Tuning an antibody against a head-tail connector protein

The target is a head-tail connector protein from Methylobacteriaceae, possibly one domain of it: MPTPLEAFKVHMNIPAEDTADDLALQQKLEVATAWVGNIVGGPVTDTDPAPIHEACRMLAAHLFESREATLIGITAQELPFGVLDLLDPYRAWY

The starting antibody Fv, numbered sequentially along each chain (H: heavy, L: light; target residues take no prefix), is: VH: EVQLVQSGAEVKKPGESLKISCRGSGYTFTKYPIGWVRQMPGKGLEWMGIIGPKRGITRYSPSFQGQVTISADKSINTAYLQWSSLKASDTAMYYCARYEYDDEYLSFRLAYWGQGTLVTVSS VL: DIQMTQSPSSLSASVGDRVTITCRASQSISSFLNWYQQKPGKTPKLLIYAASSLQSGVPSRFSGSGSGTDFTLTISSLQPEDFATYYCQQAFLVPYYSFGQGTKVEIK

This is the structural model for those sequences.
Amino acid sequence: MPTPLEAFKVHMNIPAEDTADDLALQQKLEVATAWVGNIVGGPVTDTDPAPIHEACRMLAAHLFESREATLIGITAQELPFGVLDLLDPYRAWY
Amino acid sequence: EVQLVQSGAEVKKPGESLKISCRGSGYTFTKYPIGWVRQMPGKGLEWMGIIGPKRGITRYSPSFQGQVTISADKSINTAYLQWSSLKASDTAMYYCARYEYDDEYLSFRLAYWGQGTLVTVSS
Amino acid sequence: DIQMTQSPSSLSASVGDRVTITCRASQSISSFLNWYQQKPGKTPKLLIYAASSLQSGVPSRFSGSGSGTDFTLTISSLQPEDFATYYCQQAFLVPYYSFGQGTKVEIK
Repeated sequence: MPTPLEAFKVHMNIPAEDTADDLALQQKLEVATAWVGNIVGGPVTDTDPAPIHEACRMLAAHLFESREATLIGITAQELPFGVLDLLDPYRAWY
Repeated sequence: EVQLVQSGAEVKKPGESLKISCRGSGYTFTKYPIGWVRQMPGKGLEWMGIIGPKRGITRYSPSFQGQVTISADKSINTAYLQWSSLKASDTAMYYCARYEYDDEYLSFRLAYWGQGTLVTVSS
Repeated sequence: DIQMTQSPSSLSASVGDRVTITCRASQSISSFLNWYQQKPGKTPKLLIYAASSLQSGVPSRFSGSGSGTDFTLTISSLQPEDFATYYCQQAFLVPYYSFGQGTKVEIK
């Protein structure tokens, strides 16, 4: 996983020893990472620029905290402000 | 009014080169990627690859990497699929399709399809 | 690469029947799954995107469900014009948007 679960838990202010939500956190991180990859034109890797990894963490945090559990059915206005702006320099397809 | 119009059917011999085209109209060509899909006679759909026309970035299915070339000329709103040396196994219908993306659903899908180009390769 | 496996490969049903087609992904794809219809001799047509969202202009008898690895396309009351082959496609692993092998629906 190019954005490690440990780093994502730090982003969420969740202690490392608190593993109660690890599966759910990992699942949201995977979804967010795949979506960001669609925008930037390929799988996100651990060597990608910091703005791409920040977009992944921001989106995963949003998905974890949202009552709707996925990107599917979420309007663009429900995204964290700035996620698309972080990605704009790296868009591959459009 | 979004339309993808493909070049006409082709009958070729093994070893010949070929370049088929897909012209987009009714939208801003550089805003949407174009995908290519193969359908061999009596078989299912196979995803071949994708191009972003703005920057010319391409990605291929592993099965097609090195077998075809995908390109675009954004000045004439056209994407291309090209073989340097055709094989009989290249006989198939080839579709181009435009990826759809909107801000509301954040997902990619092939909503607009060209009519297909039938390529027949026989000795 | 994500392999998509459809079931059944073909089926025969009567007008008015409820038809169910399944699609299984080799790994989780969340809800990033599309369904397409292809009538004989015609180009493919998008029916469902994002597992359950109905494309504009598609009749409401078509519905999709599922998440993760297991997905279902349902036709609630089969009509004569639904004679076609149906394909699922994953849109999760960029850029390799693989299709399932197809399910042919024949009307008895």

Every structure and binding outcome here comes from computation, not from experiment.

The first candidate changes H:Gly52 to Glu and H:Ile57 to Met, both in CDR-H2, and is predicted to bind worse than its parent, the starting design. Neither antibody settles into a reliable pose, so no contact can explain the difference.

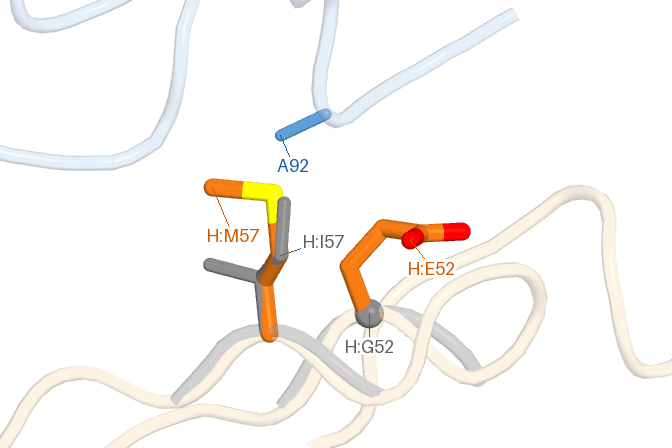
H:Gly52 to Glu and H:Ile57 to Met near Ala92, with the old binder laid onto the new pose, old side chains in gray, new ones in orange and target residues in blue. Here and below, any dashes link polar atoms that lie close in one sampled model; the text follows the consensus of the predictions, so the two can differ.

Mutating H:Arg55 to Tyr in CDR-H2 and H:Phe108 to Asp in CDR-H3 is predicted to weaken binding. The pair removes a positive charge and adds a negative one, but the pose is again too uncertain to interpret.

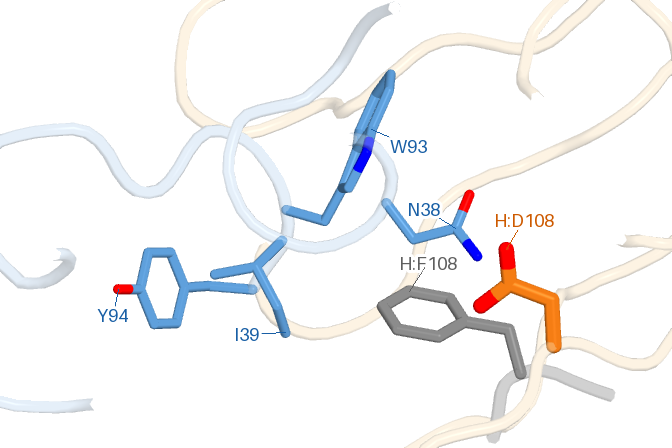
H:Phe108 to Asp, with Asn38, Ile39, Trp93 and Tyr94.

With H:Tyr101 to Arg alone, in CDR-H3, the modelled interface deteriorates. Swapping the ring for a flexible, charged side chain still yields no dependable pose, and the starting design remains the parent.

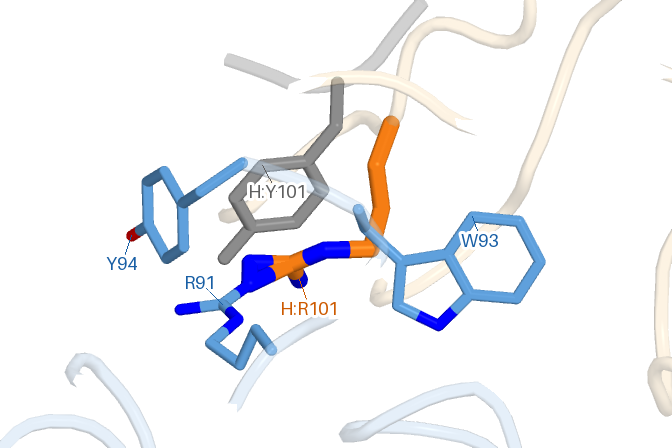
H:Tyr101 to Arg near Arg91, Trp93 and Tyr94, with the old binder laid onto the new pose.

The next candidate pairs H:Tyr101 to Arg with H:Leu106 to Phe, also in CDR-H3, and is predicted to bind better. A credible pose emerges: H:Arg101 rests against Tyr94, while H:Phe106 meets Trp35, Leu59 and Leu79. Since the arginine did not help alone, the phenylalanine makes the difference in this background, probably by anchoring the loop on a hydrophobic patch. This becomes the parent.

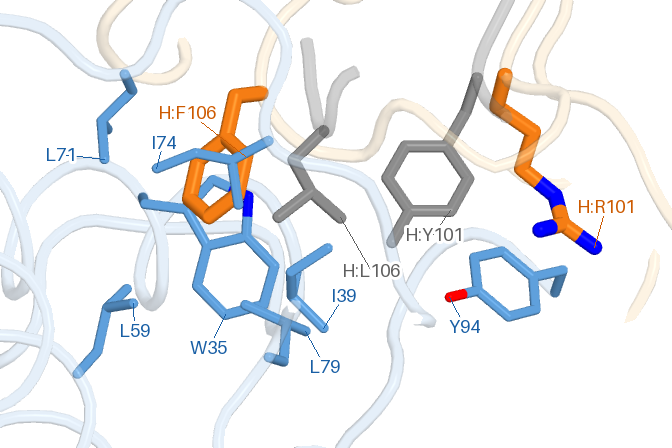
H:Leu106 to Phe and H:Tyr101 to Arg, with Trp35, Leu59, Leu79 and Tyr94.

Changing H:Arg59 to Ile in CDR-H2 and L:Ser52 to Leu in CDR-L2 is predicted to weaken binding sharply. The arginine hydrogen-bonded to the Gly41 backbone and lay against Trp93, whereas the serine had no steady contact. The pose becomes unreliable. Isoleucine's side chain cannot form that bond, making it the likelier cause, though the pair is not separated.

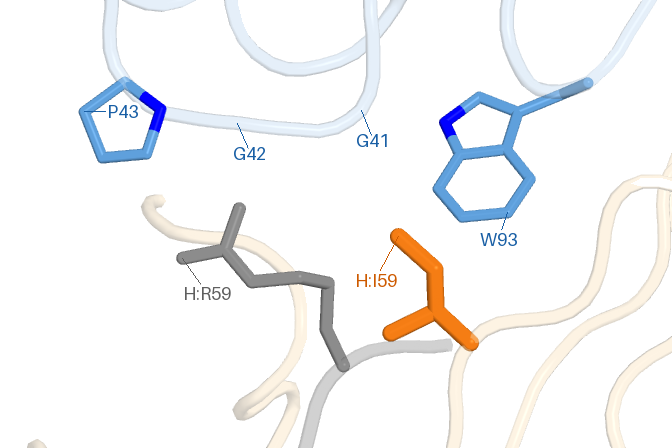
H:Arg59 to Ile, with Gly41, Gly42, Pro43 and Trp93.

A candidate with H:Ile50 to Thr in CDR-H2 and H:Tyr105 to Asn in CDR-H3 is predicted to bind far worse. In the parent, H:Ile50 sits against Trp93 and H:Tyr105 grazes Trp35 and Ile74. Both replacements are smaller and more polar, which may suit these greasy neighbours poorly, and no clear pose survives.

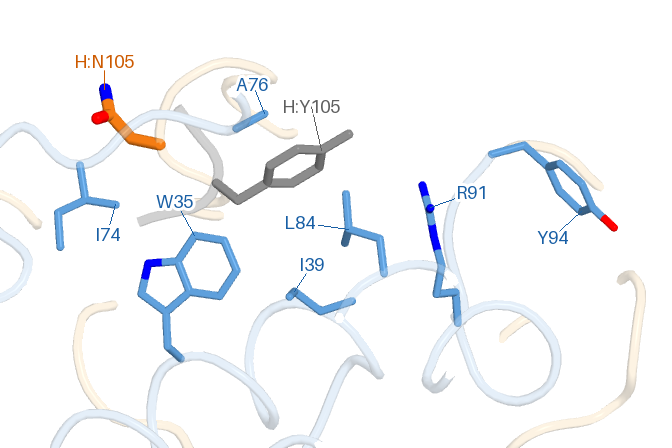
H:Tyr105 to Asn, with Trp35, Ile74 and Ala76.

H:Glu104 to Gln in CDR-H3, together with L:Leu93 to Ala in CDR-L3, is predicted to weaken binding. The glutamate only brushed Ile74 and Thr75, while the leucine leaned on Ala34 in a target helix. Shortening the leucine could cost that contact, but the candidate's pose is too uncertain to tell.

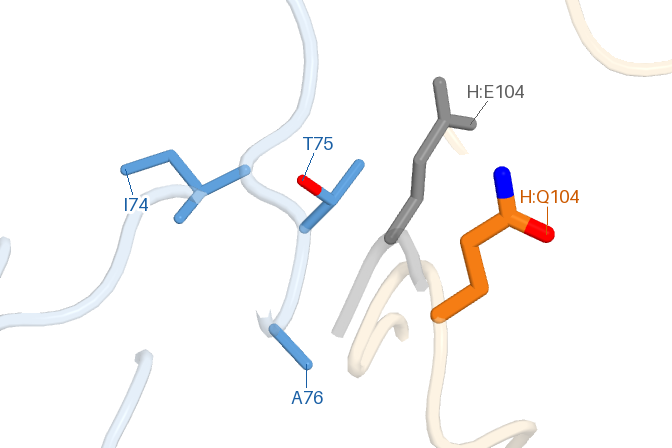
H:Glu104 to Gln, with Ile74, Thr75 and Ala76.

Next come L:Ala91 to Tyr and L:Val94 to Ile, both in CDR-L3, and the modelled interface improves. The tyrosine keeps the alanine's backbone hydrogen bond to Asn38. The longer isoleucine retains Trp93 and also reaches Gly41 and Gly42, whose lack of side chains allows a close approach. The pose shifts, bringing L:Phe32 onto Val31 and Ala34 while L:Phe92 loses its backbone bond to Asn38. Neither mutation can be credited alone, and both pass into the new parent.

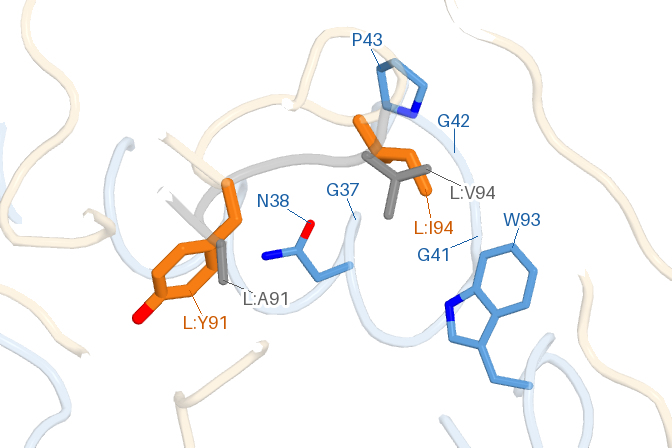
L:Ala91 to Tyr and L:Val94 to Ile, with Asn38, Gly41, Gly42 and Trp93.

Combining H:Phe106 to Ser with L:Ser30 to Arg in CDR-L1 gives a candidate predicted to bind much worse. The parent's phenylalanine nestles among Trp35, Ile74 and Leu79, while L:Ser30 only skims Val31, Ala69 and Thr70. The pose is no longer trustworthy. A small polar serine probably cannot cover the hydrophobic patch, although the new arginine may contribute too.

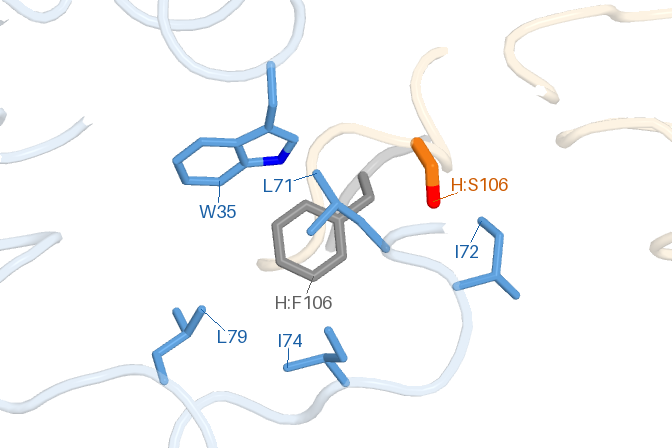
H:Phe106 to Ser near Trp35, Ile74 and Leu79, with the variant laid onto the earlier design's pose.

When H:Phe106 to Leu accompanies L:Tyr91 to Gly, the modelled interface deteriorates. Leucine keeps Trp35 but lets go of Ile74 and Leu79, and glycine hardly reaches Asn38. L:Phe92 regains its backbone bond to Asn38, but L:Phe32 slips off Ala34 and Trp35, and L:Ile94 off Gly41. Both chains seem to lose close packing.

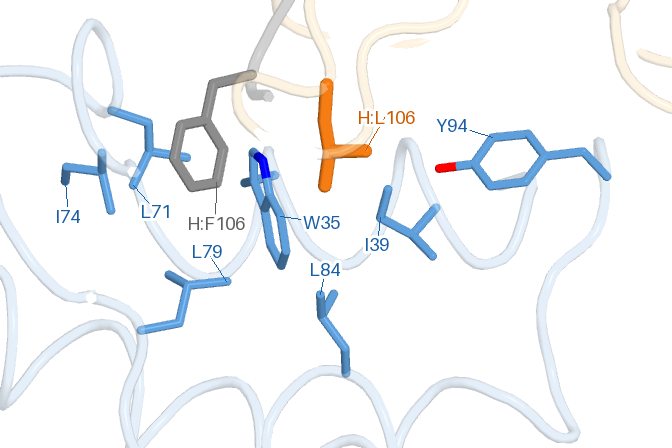
H:Phe106 to Leu, with Trp35, Ile74 and Leu79.

H:Arg55 to Tyr, now by itself, is predicted to weaken binding greatly. The arginine hydrogen-bonded to the backbone of Arg91, near the target's C-terminus, and without it no convincing pose remains. A rigid tyrosine presumably cannot match the reach and geometry of arginine's donor groups.

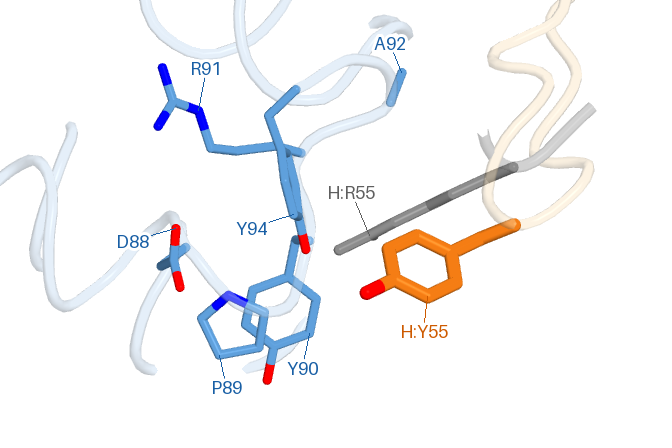
H:Arg55 to Tyr, with Pro89, Tyr90, Arg91 and Ala92.

The candidate carrying H:Ile51 to Pro in CDR-H2 and H:Phe106 to Leu is predicted to bind worse. The pose shifts. Where the isoleucine grazed Trp93, the proline meets Tyr94, as do H:Phe29, H:Thr30 and the H:Ile34 backbone. Meanwhile H:Leu106 leaves the Trp35 patch, H:Arg55 loses its bond to Arg91, and H:Ile57 comes off Ala92 and Trp93. Extra contact with Tyr94 apparently does not repay those losses.

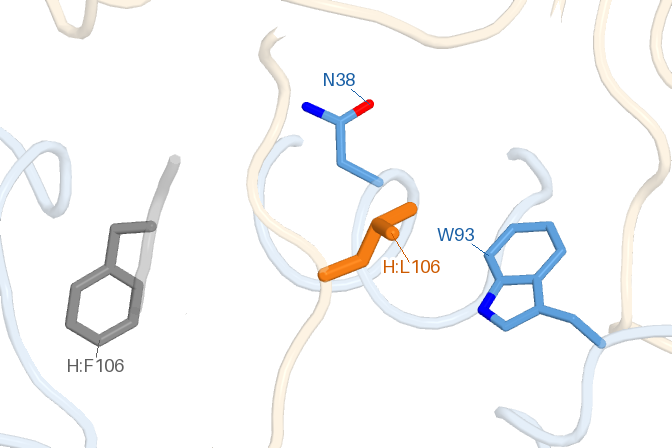
H:Phe106 to Leu near Asn38 and Trp93, with the old binder laid onto the new pose.

With H:Pro33 to Leu in CDR-H1 and H:Tyr105 to Trp, predicted binding is essentially unchanged. Leucine adds Tyr94 to the proline's contact with Trp93. Tryptophan keeps Thr75 and Ala76, spreads onto Trp35, Leu79 and Leu84, and makes a backbone hydrogen bond to Trp35, while H:Phe108 loses Trp93. The contacts do not explain why so much added packing brings no gain, and the parent stays.

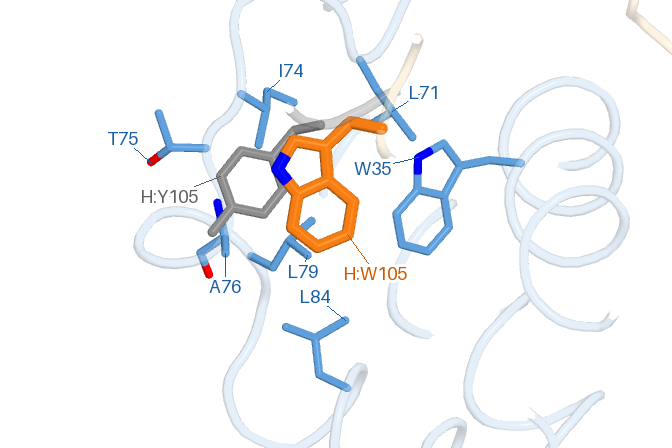
H:Tyr105 to Trp, with Trp35, Thr75, Ala76, Leu79 and Leu84.

The single mutation H:Phe106 to Met is predicted to strengthen binding. Methionine holds Trp35 and Leu79 but gives up Ile74. Around it, H:Arg101 and H:Phe108 gain Trp35 and H:Asp103 gains Leu79, although H:Phe108 leaves Trp93 and L:Phe32 leaves Ala34. An unbranched, flexible hydrophobic side chain may span the patch while letting its neighbours close in. This candidate is the new parent.

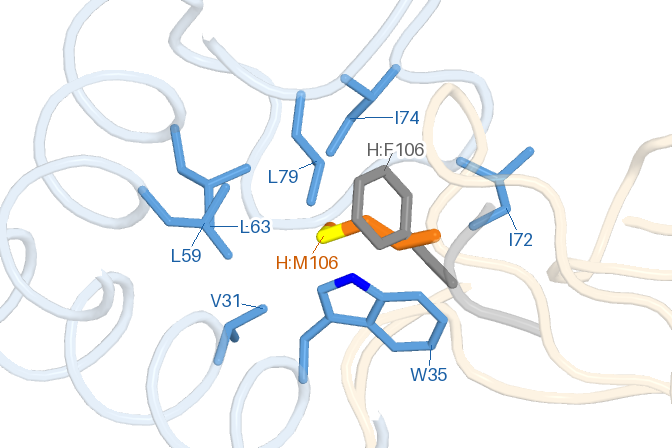
H:Phe106 to Met, with Trp35, Ile74 and Leu79.

For H:Gly52 to Tyr with L:Tyr91 to Ser, the modelled interface deteriorates badly. The new tyrosine presses on Gly41, Ala92 and Trp93, where the glycine barely approached the latter two. H:Ile50 and H:Ile57 lose Trp93, suggesting that the ring crowds them out. The serine, for its part, forfeits L:Tyr91's contact with Trp35 and backbone bond to Asn38. Gains elsewhere, including a bond from H:Arg55 to the Pro89 backbone, do not compensate.

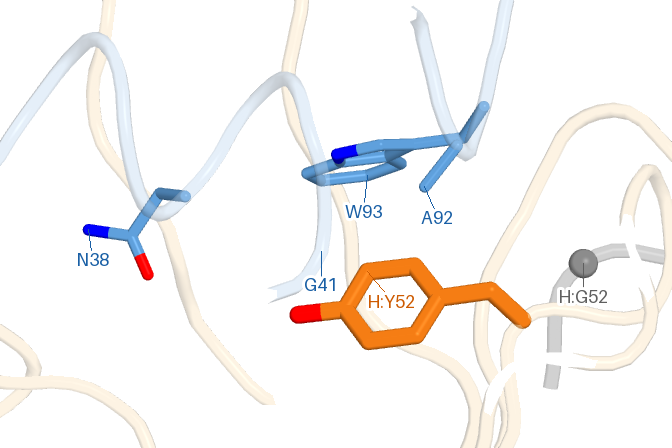
H:Gly52 to Tyr, with Asn38, Gly41, Ala92 and Trp93.

Changing H:Ser107 to Thr in CDR-H3 and L:Phe32 to Ala in CDR-L1 is predicted to weaken binding. The serine just touched Trp35 and the phenylalanine covered Val31 and Trp35, but neither replacement keeps a steady contact. H:Arg101 also leaves Trp35 and H:Asp103 leaves Leu79, while H:Glu104 and H:Phe108 find new partners. Uncovering the hydrophobic helix face is a plausible cause.

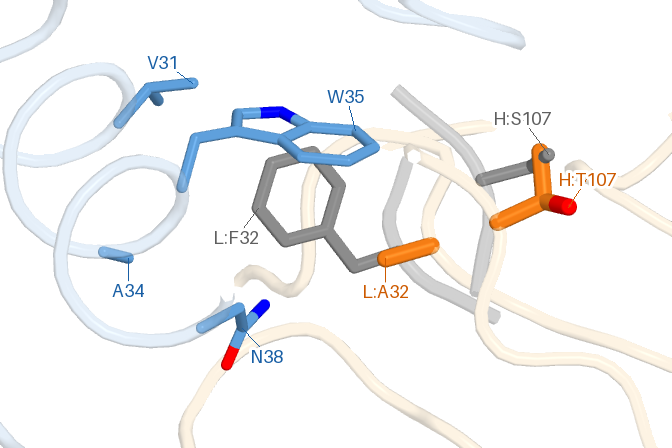
L:Phe32 to Ala and H:Ser107 to Thr, with Val31, Ala34, Trp35 and Asn38.

On its own, H:Met106 to Tyr is predicted to bind worse. Tyrosine keeps Trp35 but loses Leu79. H:Phe108 swings back from Trp35 to Trp93, H:Arg101 loses Trp35, and H:Asp103 loses Leu79. Phenylalanine could reach both Trp35 and Leu79, so the polar hydroxyl may be a problem beyond the stiffness of the ring.

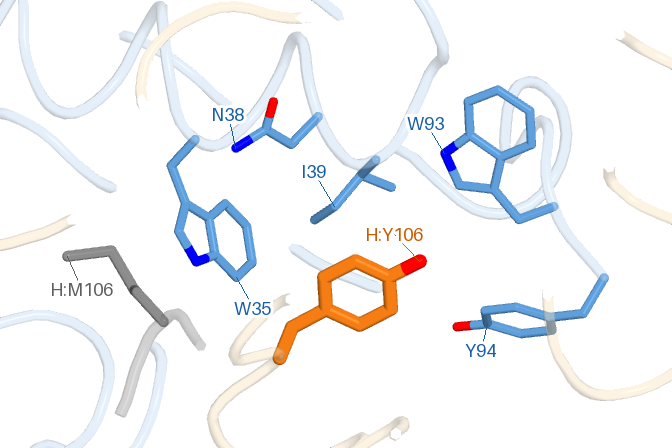
H:Met106 to Tyr near Trp35, Asn38 and Ile39, with the old binder laid onto the new pose.

With H:Arg59 to His, the modelled interface deteriorates. Histidine still touches Gly41 and hydrogen-bonds to its backbone, but it no longer contacts Trp93, and neighbouring H:Ile57 loses Trp93 as well. The bond alone seems insufficient, with arginine's length also helping to enclose the tryptophan.

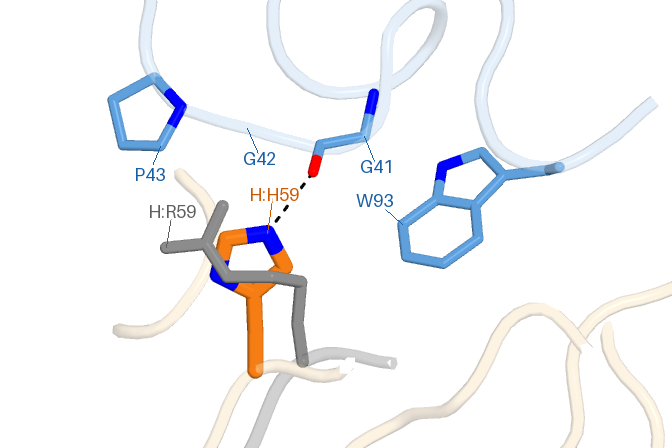
H:Arg59 to His, with Gly41, Gly42, Pro43 and Trp93.

The best design overall is the candidate that introduced H:Met106. Relative to the start it carries H:Tyr101 to Arg, H:Leu106 to Met, L:Ala91 to Tyr and L:Val94 to Ile. It is predicted to bind far better, though its modelled interface is only moderately confident.

Its sequence is: VH: EVQLVQSGAEVKKPGESLKISCRGSGYTFTKYPIGWVRQMPGKGLEWMGIIGPKRGITRYSPSFQGQVTISADKSINTAYLQWSSLKASDTAMYYCARYERDDEYMSFRLAYWGQGTLVTVSS VL: DIQMTQSPSSLSASVGDRVTITCRASQSISSFLNWYQQKPGKTPKLLIYAASSLQSGVPSRFSGSGSGTDFTLTISSLQPEDFATYYCQQYFLIPYYSFGQGTKVEIK

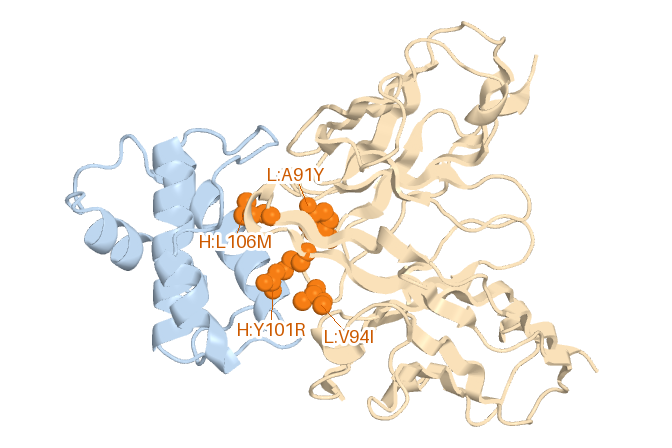
The whole final complex, with the target in pale blue, the binder in pale orange and side chains that differ from the start as orange spheres.

The predictions favor a binder that covers two hydrophobic areas of this target. One centres on Trp35, flanked by Val31, Ala34 and Leu79. It is best served by a flexible, nonpolar H:Met106, supported by H:Phe108 and the aromatics L:Phe32, L:Tyr91 and L:Phe92. H:Arg101 spans Trp35 and Tyr94, but it sits near the like-charged Arg91 and did not help alone.

The other is the C-terminal stretch from Ala92 to Tyr94, where H:Pro33, H:Ile50, H:Ile57 and L:Ile94 surround Trp93 with nonpolar side chains. Here the predictions also favor long hydrogen-bond donors, with H:Arg55 reaching the Arg91 backbone and H:Arg59 the Gly41 backbone. Between the two areas, Asn38 bonds to the L:Tyr91 backbone and to L:Tyr97.

The clearest things to avoid, each tested alone, are tyrosine in place of H:Arg55 or H:Met106 and histidine in place of H:Arg59. Paired mutations argue more tentatively against shrinking L:Phe32 or L:Tyr91, putting small polar residues at H:Ile50 or H:Met106, and adding bulk at H:Gly52. Extra contacts are not enough in these models, especially when they displace the residues already holding Trp35 and Trp93.